# Substitutions at a nanobody interface with a Bacteroidales epimerase

The target is a dTDP-4-dehydrorhamnose 3,5-epimerase family protein from Bacteroidales: MDKITTIEGVSLSPLKQFVDERGAVFHVFRKLPDISQVEEVYISKVNFGVIKGWKKHSIMTQRFTVPYGAMEIVLFDDRNDSKTKGMFNRILLNDHDSYKQLIVPPNVWYAFRALSKEYSLLLNVADLIHDPKESEILPINTHLISYTWANIK

The starting binder is a 122-residue nanobody (VHH): QVQLVETGGGLVQAGGSLRLSCAASGNIFFIYYMGWYRQAPGKQRELVAAIPSKGEPMYADSVQGRFTISRDNAKNAVYLQMNSLTPEDTAVYFCNAFVSDEDYPDFDYQYWGQGTQVTVSS

This is the structural model for those sequences.
């Protein structure tokens, strides 16, 4: 059984959607008064049922949103000094009734799976430009991170 | 483009040994990990062993203690020493690598070799 909790340092922030008969405007990032940097913004396009993972950054803080479709985002905590070490955080984000920004601090593993056809989009607002030397990737089926991916109906 | 080339498969009797090799070539900026998967007829592809750029090698439970993965960073190569082979190890073995592009964030590129057949007779 996977141990599910809210992982220490992980947070969700509300994001606004403004909808009318012409369409909608989705907020994706709005700088607050503190000193947050934005260095790179990109979209990961994920085909239905595909899982991307596992990855961990040692420096980067990431802000994930799902502006199209639906995603299961799974975090794993293997930090030695964490109160949630050994636990998973399961977050369901979409473009309608769960439109939020997920903030992933450094040193937390992440993976994500698209839940809606034919694809979903994950947008990342990162405070560091891509640098593979500050990150690690492990196979999705590694024994070091044993998460049970439920079947999609 | 990156290419993975496997060698070392073949037919061996139960209890025997084989050594698989895989070399990555092409425009290689950074390799997150290299490893081996296998696929027996009618079964799904499963992880056998992987060696990441940081940390220790990883092994499937079914091969722990019998198989050893190693790497040669100068050659961008990975090796799988397979000892005490049994007929249940019969499969096509695939080299796998996650390789960084300088500008490709997210999860970068995943590459697969063509596979090499390992057959263990009783």
């Amino acid at each position: 059984m996977d141990k599910i909790t809210t992982i220490e340092g992980v947070s969700l922030s509300p994001l606004k959607q403004f909808v009318d008969e012409r369409g909608a405007v989705f907020h994706v990032f709005r700088k607050l008064p503190d000193i947050s940097q934005v260095e790179e913004v990109y979209i990961s396009k994920v085909n239905f049922g595909v899982i991307k993972g596992w990855k961990k950054h040692s420096i980067m803080t990431q802000r994930f949103t799902v502006p199209y479709g639906a995603m299961e985002i799974v975090l794993f905590d293997d930090r030695n000094d964490s109160k949630t070490k050994g636990m998973f955080n399961r977050i369901l984000l979409n473009d309608h009734d769960s439109y939020k920004q997920l903030i992933v601090p450094p040193n937390v593993w992440y993976a994500f799976r698209a839940l809606s056809k034919e694809y979903s989009l994950l947008l990342n607002v990162a405070d560091l430009i891509h640098d593979p030397k500050e990150s690690e990737i492990l196979p999705i089926n590694t024994h070091l991170i044993s998460y049970t991916w439920a079947n999609i109906k | 483009q990156v290419q993975l080339v496997e060698t070392g498969g073949g037919l061996v009797q139960a209890g025997g040994s084989l050594r698989l090799s895989c070399a990555a070539s092409g425009n290689i900026f950074f390799i997150y990990y290299m490893g081996w998967y296998r696929q027996a007829p009618g079964k799904q592809r499963e992880l056998v062993a992987a060696i990441p750029s940081k940390g220790e090698p990883m092994y499937a439970d079914s091969v722990q203690g019998r198989f050893t993965i190693s790497r040669d960073n100068a050659k961008n190569a990975v090796y799988l020493q397979m000892n005490s082979l049994t007929p249940e190890d019969t499969a096509v073995y695939f080299c796998n690598a996650f390789v960084s592009d300088e500008d490709y964030p997210d999860f970068d590129y995943q590459y697969w070799g063509q596979g090499t057949q390992v057959t263990v007779s009783s």

Residues are numbered sequentially along each chain, not by an antibody scheme. All structures are predicted, and every binding outcome is computed from them rather than measured.

One part of the site is a polar strand surface carrying target Y42, S44, K52 and K55, which meets the binder's CDR3. The other runs from target H130 to L144 and presents nonpolar P132, I137, L138 and P139 to the three CDRs. The starting design is the first running best.

## CDR1 aromatics and the CDR3 loop

The first variant is Y32W/Y104K/D106E. Binder Y32 lies against target P132, E136 and I137, Y104 has a backbone hydrogen bond to target H130, and D106 engages target Y42, S44, K52 and K55. Carrying these substitutions, the nanobody is predicted to bind more weakly than the running best. W32 retains similar packing, but K104 has no stable contact, and E106 loses the salt bridge to target K52 and approaches target E40. The longer acid may fit poorly and meet repulsion, though its effect is not isolated.

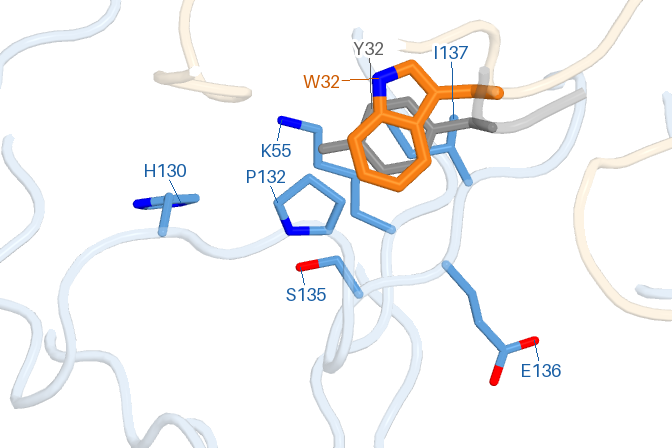
Y32W near target P132, S135, E136 and I137, with the old side chain gray, the new one orange and target residues blue. Throughout, dashed lines are the polar contacts of just the one model drawn; the text follows the consensus of the predictions, so the two can differ.

In Y33V/Y59F/S100G, the original Y33 covers target I137, L138 and P139, Y59 grazes target H143, and S100 hydrogen-bonds to target H130. Predicted binding worsens greatly. The variant cannot be placed reliably, so its contacts are unknown. Valine may cover too little nonpolar surface, and glycine may loosen CDR3.

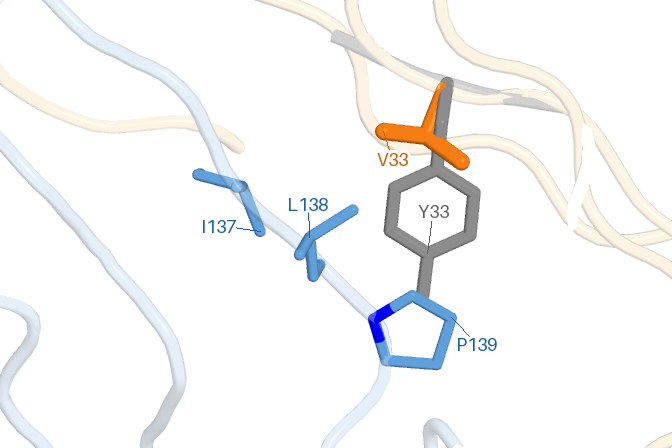
Y33V laid onto the earlier pose, beside target I137, L138 and P139.

F29M/F30R/Y104R replaces two phenylalanines resting on target P132 and the tyrosine beside target H130. It yields a binder expected to grip less firmly than the running best. R30 gains a salt bridge to target E136 and hydrogen bonds to the target backbone, but M29 and Y32 lose target P132, and R104 only brushes target H130. The polar gains apparently do not offset these losses.

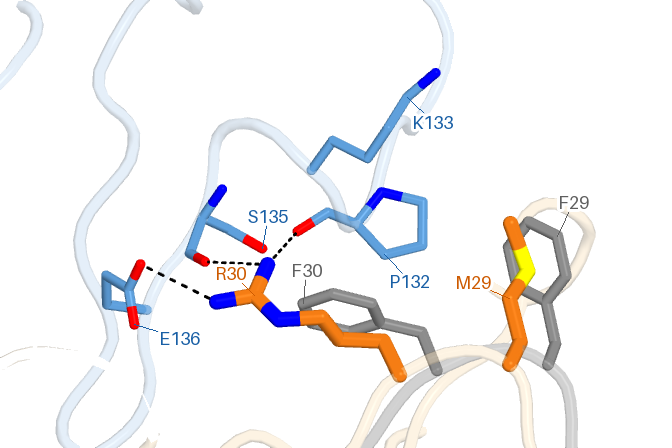
F30R and F29M near target P132, K133, S135 and E136.

Y32V/Y59L/D106E alters the ring over target P132 and I137, the tyrosine near target H143 and the acid paired with target K52. With these changes, the binder is modelled as far weaker than the running best. No dependable pose emerges, perhaps because packing and charge pairing are disturbed together.

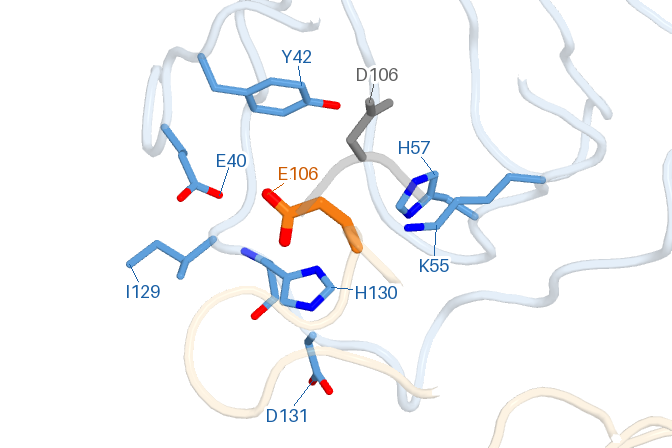
D106E laid onto the earlier pose, among target E40, Y42, K55 and H130.

In F30H/S100D/E102D, the original F30 touches target P132, S100 hydrogen-bonds to target H130, and E102 skims that histidine. The computed consequence is a large loss of binding. The placement is too uncertain for contacts to explain it, although histidine is a more polar partner for proline than phenylalanine is.

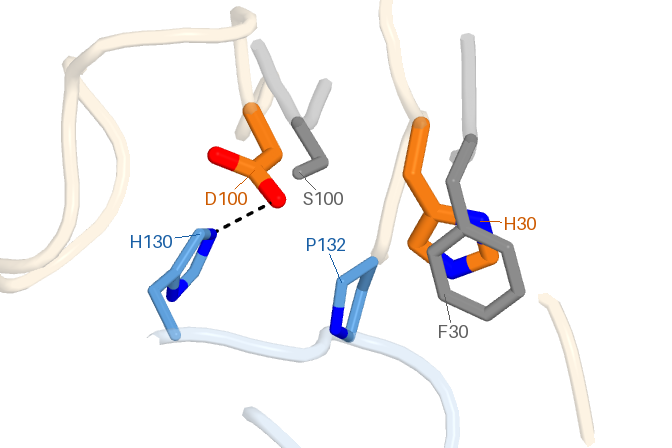
S100D and F30H with target H130 and P132.

Y32N/P105N/F107M removes three rings: Y32 on target P132 and I137, P105 on target Y42 and H130, and F107 on target residues 52–55, Y110 and F112. The resulting binder is predicted to hold far less firmly and has no reliable pose. Lost packing and a more flexible CDR3 are plausible causes. The starting design remains the running best.

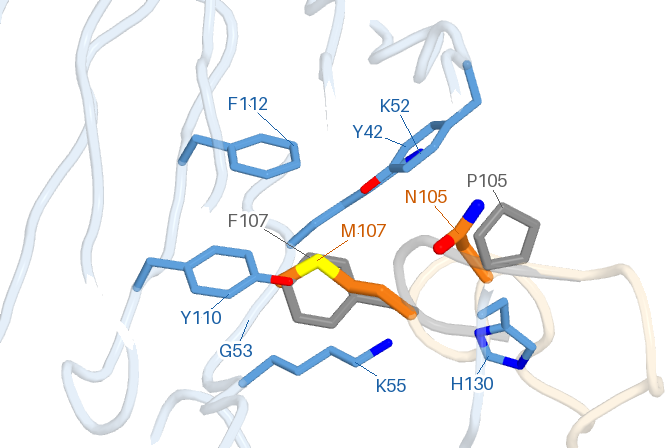
F107M and P105N near target Y42, K52, K55, Y110, F112 and H130.

## The L138 patch and the CDR3 acids

In M58I/F98L/Y104E, the original M58 contacts target L138, P139 and L144, F98 contacts target I137, and Y104 bonds to target H130. Carrying this set, the binder is predicted to be far stronger and becomes the running best. I58 adds target T142, L98 keeps target I137, and E104 preserves the backbone hydrogen bond. Binder D106 also gains a salt bridge to target K55. The branched aliphatic side chains may seat the binder better, but no single substitution can take the credit.

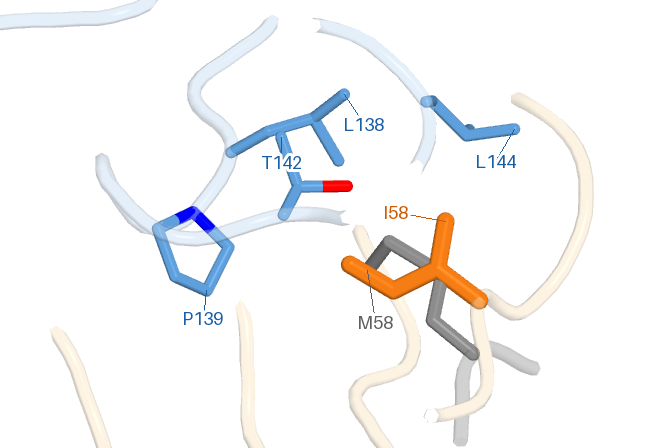
M58I against target L138, P139, T142 and L144.

I58L/E104D/D106N makes conservative changes to the isoleucine on that patch, the glutamate at target H130 and the aspartate bridging target K52 and K55. Modelled binding worsens. L58 keeps only target P139 and L144, D104 has no persistent contact, and N106 lies against target H130. A neutral amide cannot form salt bridges, which probably contributes.

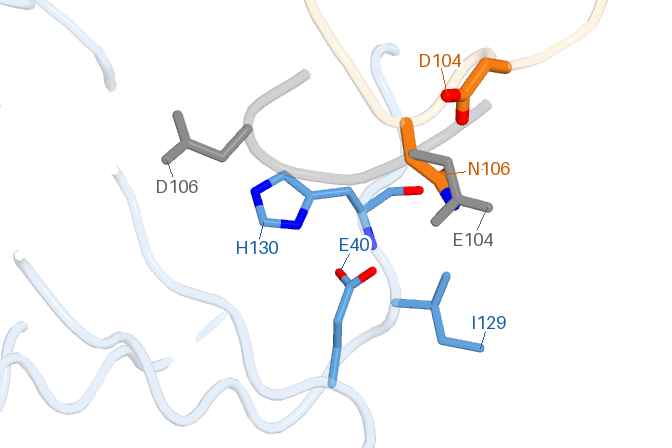
D106N and E104D near target E40, I129 and H130, with the old binder laid onto the new pose.

## The P132 loop and its surroundings

In F29Y/P57K/E102Y, only F29 starts with a steady partner, target P132. The set yields a binder expected to grip more firmly, and it is carried forward. Y29 stays on target P132, while K57 and Y102 make no lasting contact. Elsewhere, binder L98 extends to target L138 and P139, and D108 pairs with target K55, although some other packing is lost. Any benefit seems indirect, since contacts at the substituted positions do not explain it.

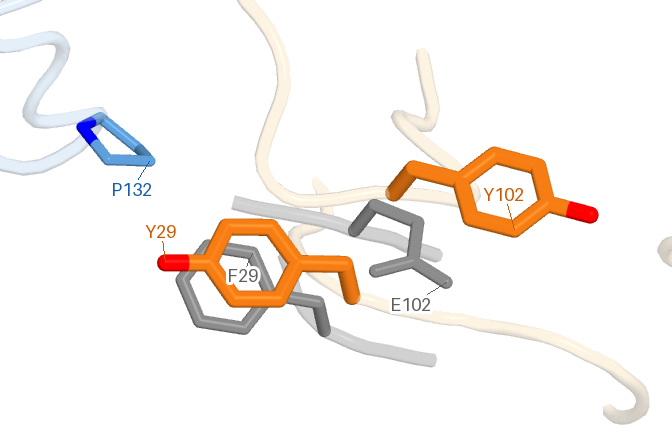
F29Y and E102Y with target P132.

Y29L/S53Y/D103Y changes the ring on target P132 and two residues that graze target S135 and H130, respectively. So altered, the binder is predicted to be much weaker than the running best. L29 loses its contact, while Y53 meets target K133 and Y103 meets target P132. The added rings may disturb the fit around this loop more than they compensate for Y29.

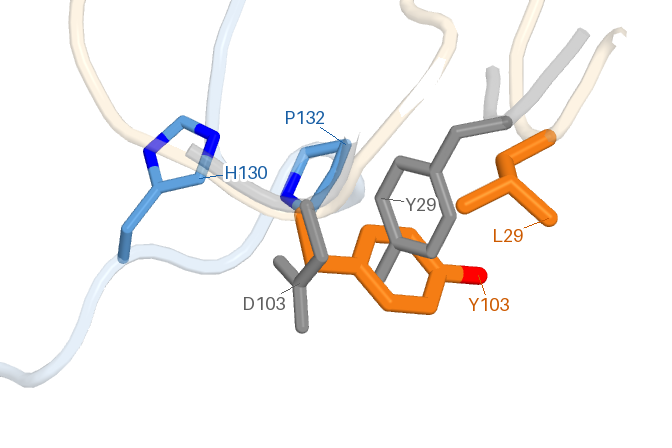
D103Y and Y29L beside target H130 and P132.

In Y33E/I58L/E104M, the original Y33 covers target L138 and P139, I58 rests on target L144, and E104 lightly touches target H130. Computed binding falls sharply. E33 scarcely reaches its former partners, L58 has no stable contact, and M104 remains marginal. A carboxylate is probably a poor replacement for a ring over leucine and proline.

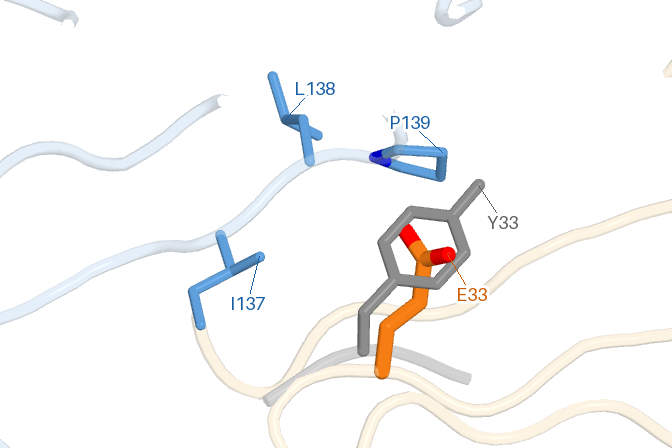
Y33E beside target I137, L138 and P139.

S100E replaces a serine that has no steady target contact in the running best. It yields a binder with a firmer predicted grip, which becomes the running best. E100 packs against target H130 and hydrogen-bonds to it, and binder D106 gains a backbone hydrogen bond to target K52. Glutamate's length likely lets it reach the histidine. The shorter aspartate appeared in a much poorer variant, but with other substitutions and in a different background.

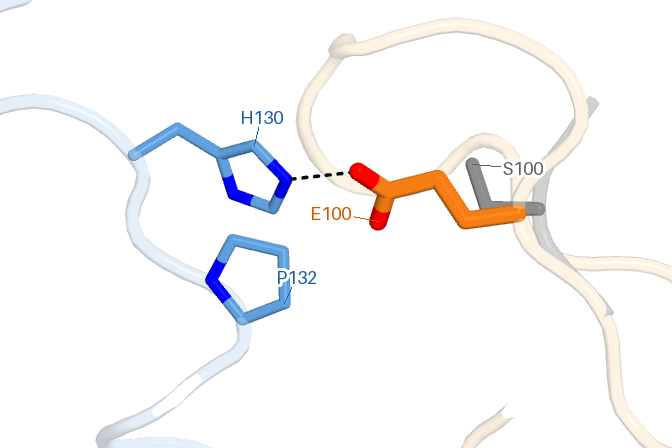
S100E with target H130 and P132.

## CDR2 and the strand surface

In P52T/E56R/D106G, binder P52 brushes target L138, E56 has no regular partner, and D106 bonds to target S44, K52 and K55. Carrying these substitutions, the binder is expected to be weaker than the running best. The pose shifts, and G106 only skims target H130. Binder T52 and R56 both bond to target E136, though R56 also nears the like-charged target K56. These new bonds apparently cannot replace the aspartate's network.

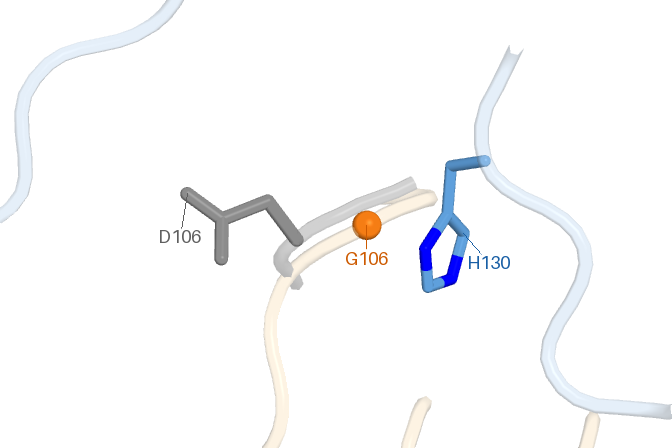
D106G near target H130, with the old binder laid onto the new pose.

F30M/K54N/D106V replaces the ring on target P132, the lysine against target E136 and the same aspartate. The predicted effect on binding is a steep decline. In a shifted pose, M30 keeps target P132, N54 disengages, and V106 makes a backbone hydrogen bond to target H130. Binder Y33 and L98 lose target L138. Valine cannot pair with the target lysines, which may allow the displacement.

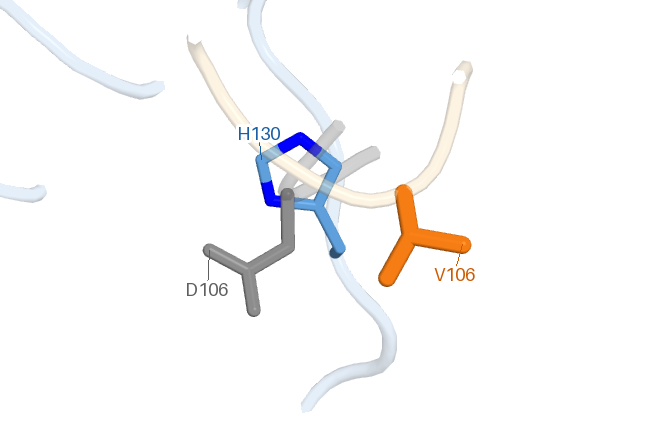
D106V beside target H130, with the old binder laid onto the new pose.

In Y32D/S53N/P105D, the original Y32 spans target P132, S135 and I137, S53 grazes target S135, and P105 sits against target Y42 and H130. This variant is modelled to grip far less firmly than the running best. The binder moves, D32 retains only target I137, and neither N53 nor D105 holds a contact. Small acids probably cannot supply the packing of the rings they replace.

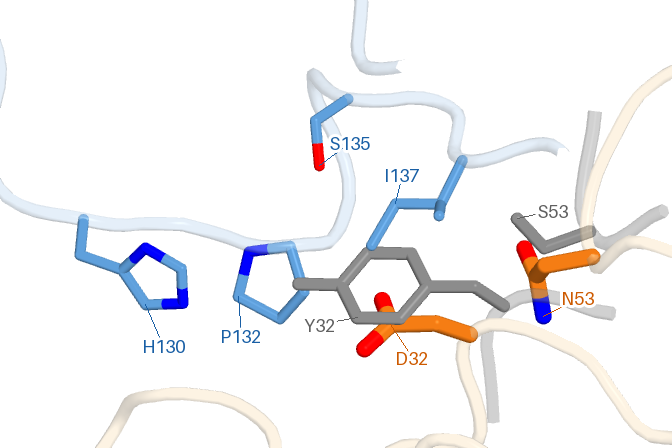
Y32D and S53N near target H130, P132, S135 and I137.

F30V/P52Y/D106V changes the phenylalanine on target P132, the proline near target L138 and the aspartate between the target lysines. With this set, the binder is predicted to be far weaker than the running best. No trustworthy pose is available to explain the result, but it agrees with the other replacements of D106.

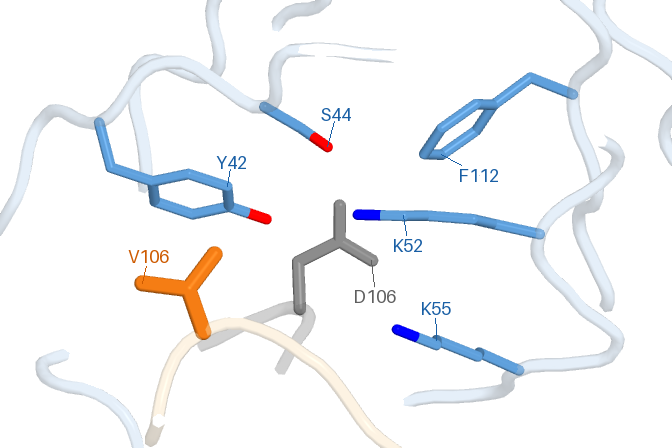
D106V laid onto the earlier pose, among target Y42, S44, K52, K55 and F112.

## The whole interface

The best design carries F29Y/P57K/M58I/F98L/S100E/E102Y/Y104E and is predicted to bind far better than the start, with a confidently modelled interface: QVQLVETGGGLVQAGGSLRLSCAASGNIYFIYYMGWYRQAPGKQRELVAAIPSKGEKIYADSVQGRFTISRDNAKNAVYLQMNSLTPEDTAVYFCNALVEDYDEPDFDYQYWGQGTQVTVSS

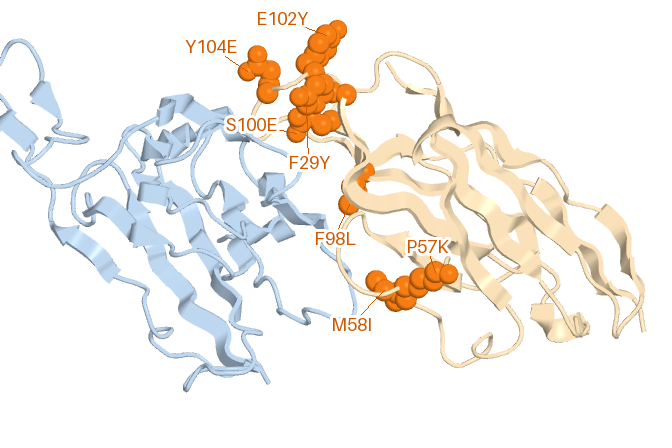
The final complex, with the target pale blue, the binder pale orange and side chains that differ from the start as orange spheres.

The predictions favor precisely placed acids in CDR3. Binder D106 joins target S44, K52 and K55, D108 also pairs with target K55, and E100 reaches target H130. Every variant replacing D106 fares worse, even with glutamate or asparagine. Binder P105 packs against target Y42 and H130, and position 104 accepts glutamate while keeping its backbone hydrogen bond.

Along the target's nonpolar stretch from P132 to L144, the predictions favor aromatic rings at binder positions 29, 30, 32 and 33, with isoleucine at 58 and leucine at 98. They disfavor variants that shrink or charge those rings, replace P105, or trade the D106 network for polar contacts with target E136. Only S100E is tested alone, so the other preferences are inferred from combined substitutions.